Side-chain swaps in a minibinder against a DUF4242 domain-containing protein

The starting design is a helical minibinder of 94 residues, modelled against one helix of a DUF4242 domain-containing protein and the loop that follows it. All structures and binding effects described here come from computation, and none has been measured.

Target sequence: MPHVLAKLKNVPLETIKAILEKDKAFHASQGMYLEYLWQNADDENEVQFLFKIDNLDKTKALIHKLHTDALVQDLNANLPEMTYLK

Starting binder sequence: NKKKKLSKKEKKKIESRIDKLFVDFLFAESQKEMLRIRDQILKELDKLPEEDQNEILEGNRKFYPILVSLDLDEEDAKEFSKEYLKFMNKLRKQ

The predicted pose of the binder on its target:
């Protein structure tokens, strides 16, 4: 069962929680299902969240496109580090 | 601090490198590569006056969706971006 782990720095937990709730339907439409959300115990402004994903290659392509588009709009965009797990 | 005045030739070289880097960005295969290319773009932009930086960024925001829509391979995308820059320079001379 493939998964992707996202690590995002410089952001409060409540902000990411709200975004993930808002985007839940979009994620599901793309085969991504949030399983866990954690705050770093030693850095309250770092979060990690785990998605179960239906298709590894599809999700890699989607995330690459979304991150590329974000950086084109703002070269300083705060993007999560993505670790793909299989 | 104001940046040194660049010759027209030097400015064109920097702009050409930035355009190529944005094409490389489209074909990056990993997040690490995207961020490395992003840092190179920021470094090249920093060589230009702020007005020129903003013009390049705004132009690229408009051009990038067009380039993506053409679905070109990497070689063709690089050539298209280069020809686009030459065409835009001709228009400025008119």
């Amino acid at each position: 069962m493939p998964h992707v782990l996202a690590k995002l720095k410089n952001v409060p937990l409540e902000t990411i929680k709200a975004i993930l709730e808002k985007d839940k339907a979009f994620h599901a439409s793309q085969g991504m299902y949030l399983e866990y959300l954690w705050q770093n115990a030693d850095d309250e402004n770092e979060v990690q969240f785990l998605f179960k994903i239906d298709n590894l290659d599809k999700t890699k392509a989607l995330i690459h496109k979304l991150h590329t588009d974000a950086l084109v709009q703002d070269l300083n965009a705060n993007l999560p580090e993505m670790t793909y797990l299989k | 601090n104001k940046k040194k005045k660049l010759s027209k030739k030097e400015k064109k070289k920097i702009e050409s490198r930035i355009d190529k880097l944005f094409v490389d960005f489209l074909f990056a295969e990993s997040q690490k590569e995207m961020l490395r290319i992003r840092d190179q773009i920021l470094k090249e932009l920093d060589k230009l006056p702020e007005e020129d930086q903003n013009e390049i960024l705004e132009g690229n925001r408009k051009f990038y969706p067009i380039l993506v829509s053409l679905d070109l391979d990497e070689e063709d995308a690089k050539e298209f971006s280069k020809e686009y820059l030459k065409f835009m320079n001709k228009l400025r001379k008119q």

The binder's first helix lays Phe25 against target Thr68, Leu71 and Val72, and Ala28, in the next loop, makes a backbone hydrogen bond to target His64. Its second helix presents Gln31, Met34, Arg38 and Leu42, and its third adds Leu57, Arg61 and Tyr64. Each variant is made from the current lead, the best design so far, and compared with it.

The first swap is Gln31Ser, in the binder's second helix, where glutamine hydrogen-bonds to the backbone of target Pro80. The predicted outcome is a large decline in binding. No reliable bound arrangement emerges, so new contacts cannot be described. Serine is polar too, but probably too short to reach that backbone.

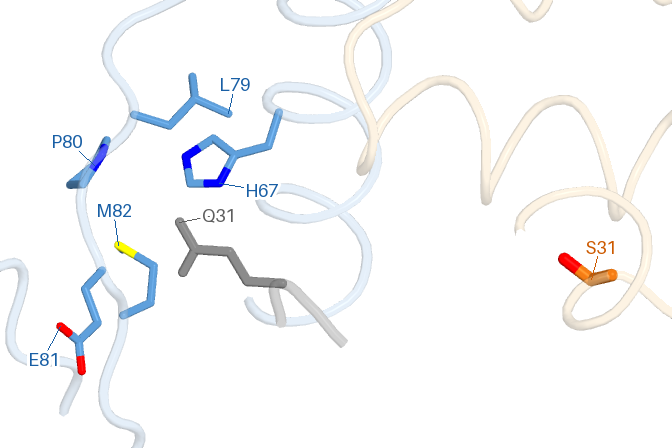
Gln31Ser superimposed on the lead's pose near target His67, Pro80 and Met82, with the old side chain gray, the new one orange and target residues blue. Throughout, dashed lines are the polar contacts of just the one model drawn; the discussion ignores those that don't recur across predictions.

Ala28Val alters the binder loop residue whose backbone bonds to target His64. Against the current lead, it is predicted to give a better binder. The bond persists, while binder Phe22 gains contact with target Val72 and binder Arg38 with target Leu71. Branched valine may restrict the loop and settle the neighboring helices, an indirect effect. Val28 is carried forward.

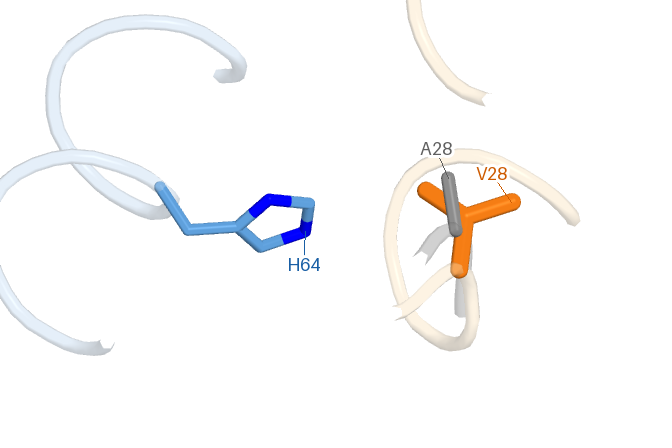
Ala28Val beside target His64.

In the binder's third helix, Arg61Leu replaces a side chain that lies against target Val72 and Gln73 and bonds to the Gln73 backbone. The model estimates that binding is greatly diminished, and it cannot place the binder with confidence. Leucine keeps some hydrophobic surface, but its shorter reach and lack of a side-chain hydrogen-bond donor probably matter here.

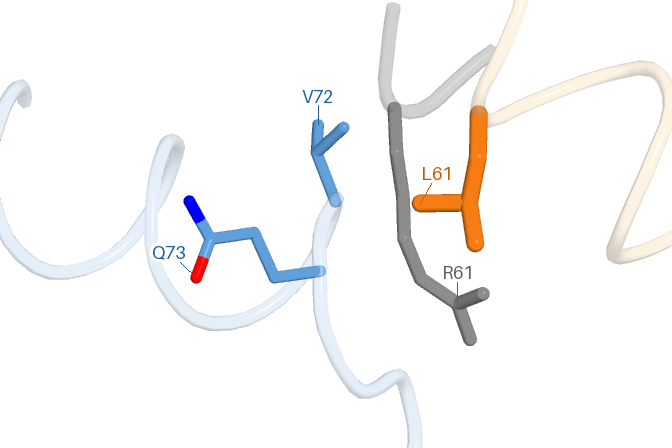
Arg61Leu with target Val72 and Gln73.

Leu42Glu puts a negative charge in the binder's second helix, where leucine rests on target Leu75. Following this swap, the complex is predicted to be less stable. Glutamate only grazes target Leu75 and Asn76, suggesting that its carboxylate is a poor substitute for the nonpolar contact.

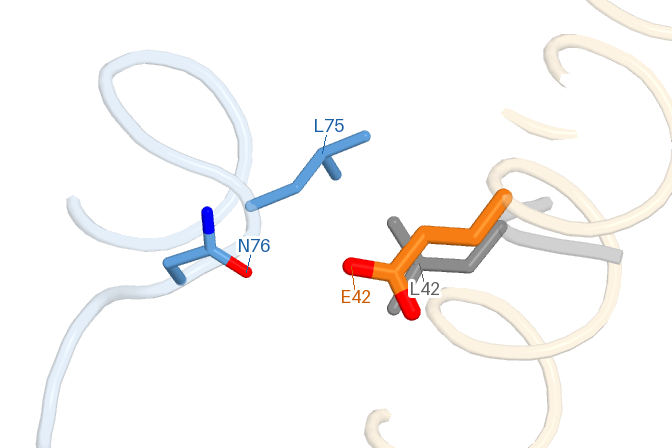
Leu42Glu with target Leu75 and Asn76.

Tyr64Trp enlarges an aromatic residue of the binder's third helix that covers target Thr68 and Val72. The variant is likely to bind far less avidly than the current lead. The binder adopts a different pose, with tryptophan against target Asp69, Val72 and Gln73 and bonded to the Asp69 backbone. The larger ring may not fit the original arrangement, and its new contacts apparently do not compensate.

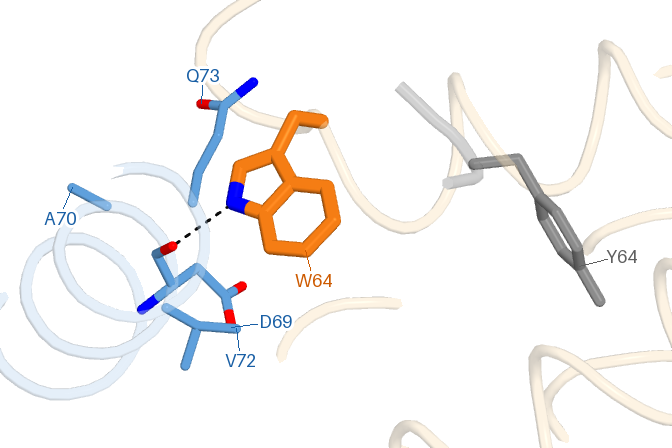
Tyr64Trp with target Asp69, Val72 and Gln73, the earlier binder overlaid on the variant's pose.

Gln31Lys returns to the binder residue that bonds to the backbone of target Pro80. The computed verdict is that binding is much worsened, with no dependable pose. Lysine has the length that serine lacks, so reach alone seems insufficient. The site may need glutamine's neutral amide, which can both donate and accept hydrogen bonds.

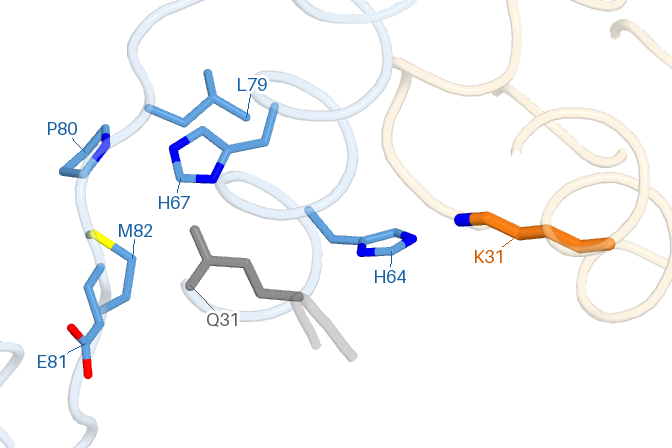
Gln31Lys superimposed on the lead's pose near target Pro80, Glu81 and Met82.

Met34Ala trims a side chain in the binder's second helix that spreads across target His64, His67, Thr68 and Leu71. The predicted result is a steep decline in binding. Alanine retains only a glancing contact with Leu71, and probably leaves a gap where a longer side chain meets the target helix.

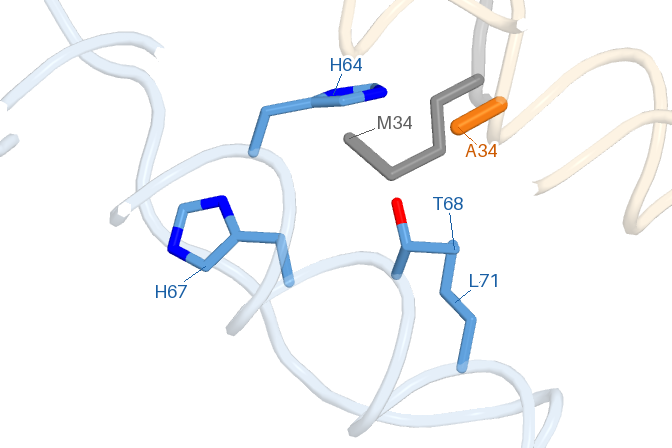
Met34Ala with target His64, His67, Thr68 and Leu71.

Leu42Lys introduces a positive charge where the binder's leucine meets target Leu75. Relative to the current lead, it is predicted to leave a far poorer binder. No convincing complex is found. Weakened nonpolar packing could contribute in this design, but there are no contacts from which to establish a cause.

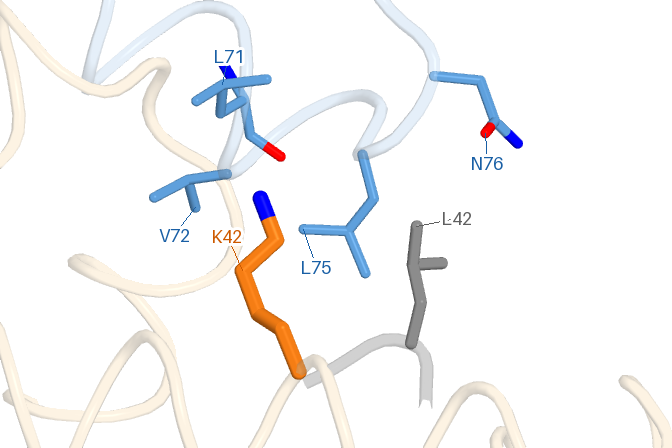
Leu42Lys superimposed on the lead's pose near target Leu75 and Asn76.

Val28Tyr places a large ring in the binder's loop, where valine's backbone bonds to target His64. The model estimates a sharp loss of binding. Tyrosine lies against His64 and bonds to its backbone, but the pose shifts and binder Met34 loses contact with that histidine. The loop seems to have room for a small branched side chain but not for this ring.

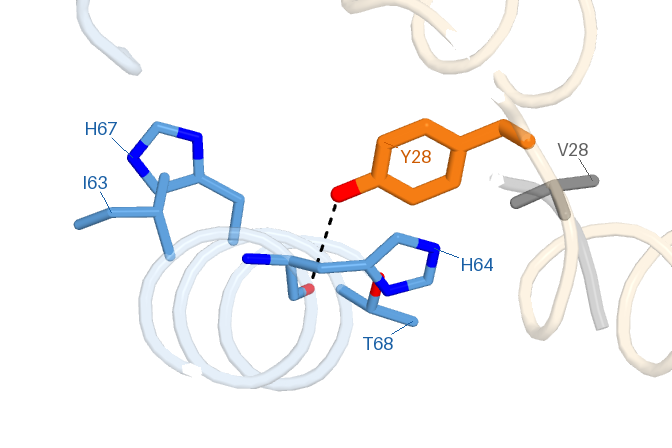
Val28Tyr with target Ile63, His64, His67 and Thr68.

Met34Gln exchanges the binder's methionine, which touches target His64, His67, Thr68 and Leu71, for a polar residue of similar length. After this swap, the complex is predicted to be far more stable. Glutamine stays against Leu71 and hydrogen-bonds to Thr68, while binder Tyr64 gains packing and a hydrogen bond with target Asp69. Binder Phe22, Phe25 and Arg38 lose contact with target Leu75, Val72 and Leu71, respectively. The new polar pairings plausibly outweigh the lost packing, with glutamine supplying both the reach that alanine lacks and a partner for the threonine hydroxyl. Gln34 joins Val28 in the current lead.

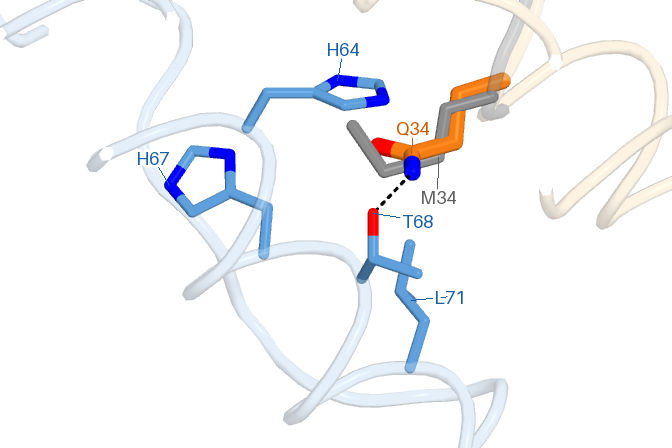
Met34Gln with target His64, His67, Thr68 and Leu71.

Leu42Lys is now made in the lead carrying Gln34, where the binder's leucine still rests on target Leu75. This variant is likely to bind about as well as the current lead, and is not kept. Lysine lies against Leu75 and hydrogen-bonds to target Asn76, so its hydrocarbon stem appears able to stand in for leucine. The contrast with the same swap alongside Met34 suggests that tolerance here depends on how well the rest of the interface is anchored.

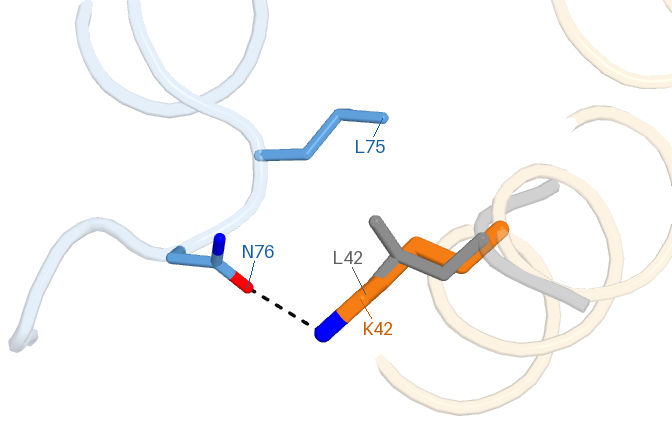
Leu42Lys with target Leu75 and Asn76.

Arg38Ile, in the binder's second helix, replaces an arginine that both leans on target Leu75 and bonds to its backbone. The modelled verdict is much weaker binding, and the binder's placement is uncertain. Isoleucine is a natural packing partner for leucine, but its side chain cannot make the hydrogen bond, which may explain the loss.

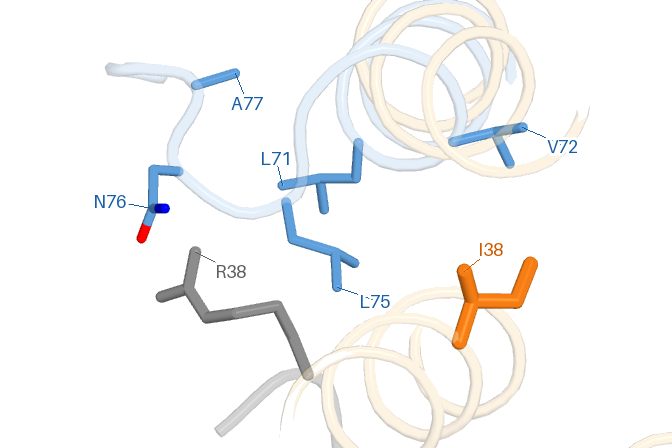
Arg38Ile superimposed on the lead's pose near target Leu71, Leu75 and Asn76.

Arg38Ser puts a small polar residue in place of the same arginine, with its packing and hydrogen bond to target Leu75. The predicted outcome is a decline in binding, though a milder one than with isoleucine. Serine merely brushes target Leu71 and Leu75, and binder Ile41 comes into contact with Leu75 as binder Leu57 loses it. Serine is probably too short for either of arginine's roles, although its small size may let the neighbors adjust.

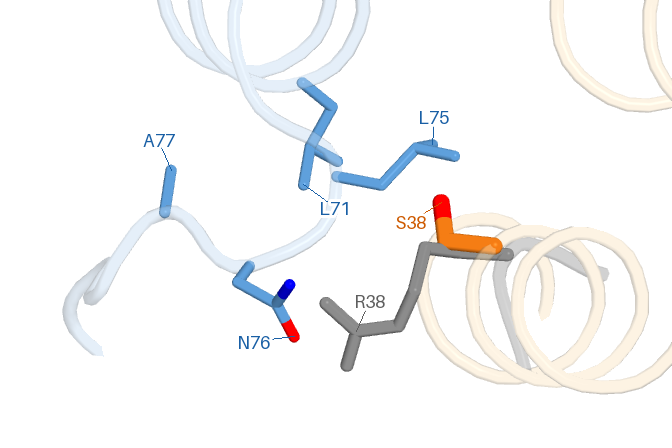
Arg38Ser with target Leu71, Leu75 and Asn76.

Leu26Ile alters a residue of the binder's first helix that only skims target Thr68 and Val72. Against the current lead, it is predicted to leave binding essentially unchanged, and Leu26 stays. The isoleucine variant shows a backbone hydrogen bond from this position to target His64, without evident benefit. The side chain is probably too peripheral for its branching to matter.

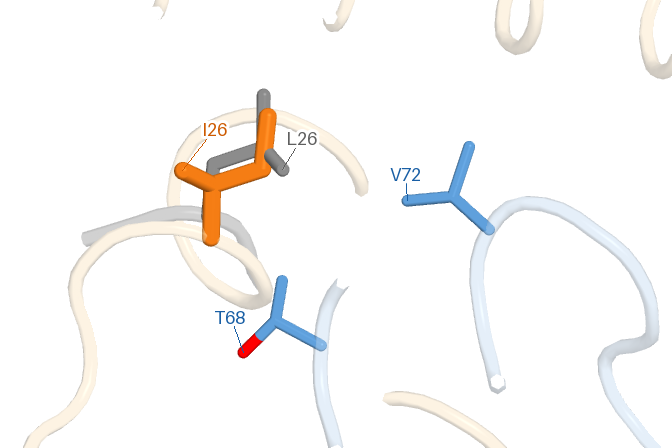
Leu26Ile with target Thr68 and Val72.

Arg38Trp sets a bulky aromatic residue where the binder's arginine lies along target Leu75 and bonds to its backbone. The model estimates that binding falls steeply, and it yields no trustworthy pose. Tryptophan has a hydrogen-bond donor, but on a rigid ring. Taken with isoleucine and serine, this suggests that the site needs a long, flexible side chain with a donor at its tip.

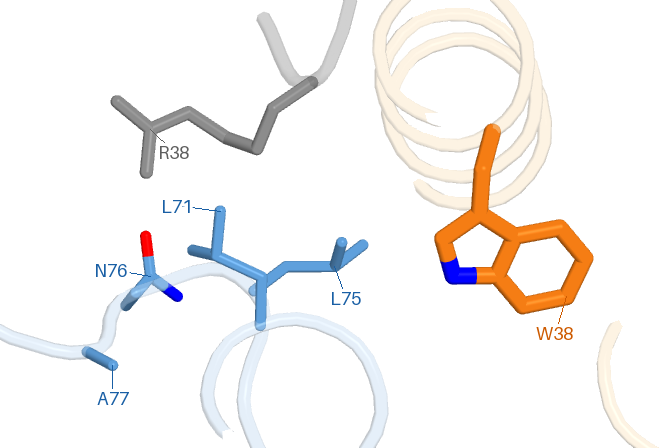
Arg38Trp superimposed on the lead's pose near target Leu71, Leu75 and Asn76.

Leu57Met changes a residue of the binder's third helix that sits against target Leu75. Following the swap, the complex is predicted to be about equally stable, and Leu57 is retained. Methionine makes the same contact, so either medium-sized hydrophobic side chain appears to serve.

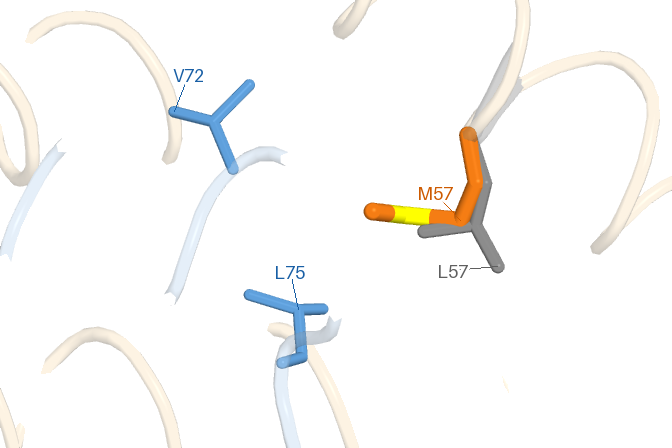
Leu57Met with target Val72 and Leu75.

The best design overall carries Ala28Val and Met34Gln. It is predicted to bind far better than the starting design, and its interface is modelled with confidence.

Final binder sequence: NKKKKLSKKEKKKIESRIDKLFVDFLFVESQKEQLRIRDQILKELDKLPEEDQNEILEGNRKFYPILVSLDLDEEDAKEFSKEYLKFMNKLRKQ

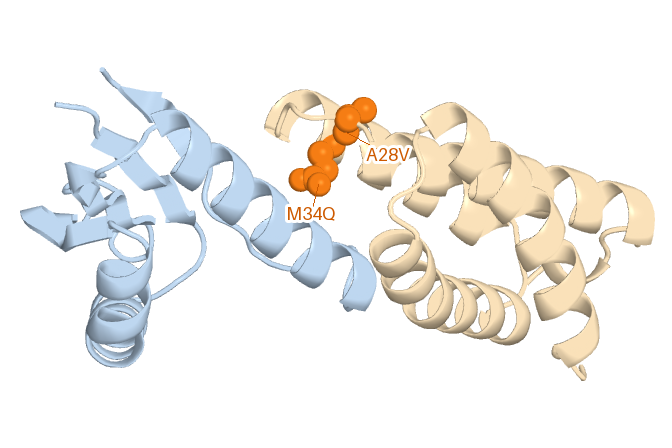
The final complex, with the target pale blue, the binder pale orange and the side chains that differ from the start shown as orange spheres.

The predictions favor a binder that covers the target's hydrophobic Leu71, Val72 and Leu75 and surrounds them with well-placed hydrogen bonds. Binder Phe22, Phe25, Leu42 and Leu57 supply much of the cover, with methionine tolerated at 57. The preferred polar anchors are Gln31 for the backbone of target Pro80 and Met82, Gln34 for target Thr68, and Arg38 and Arg61 for the backbone of target Leu75 and Gln73. Binder Tyr64 does both jobs, covering target Thr68 and Val72 while bonding to Asp69, and compact valine is favored at binder position 28, beside target His64.

The predictions argue against shortening the side chains at binder positions 31, 34 or 38, putting lysine at 31, exchanging either anchoring arginine for a hydrophobic residue, or introducing larger rings at 28 or 64. At binder position 42, leucine is the safer choice, since glutamate is disfavored and lysine is tolerated only alongside Gln34.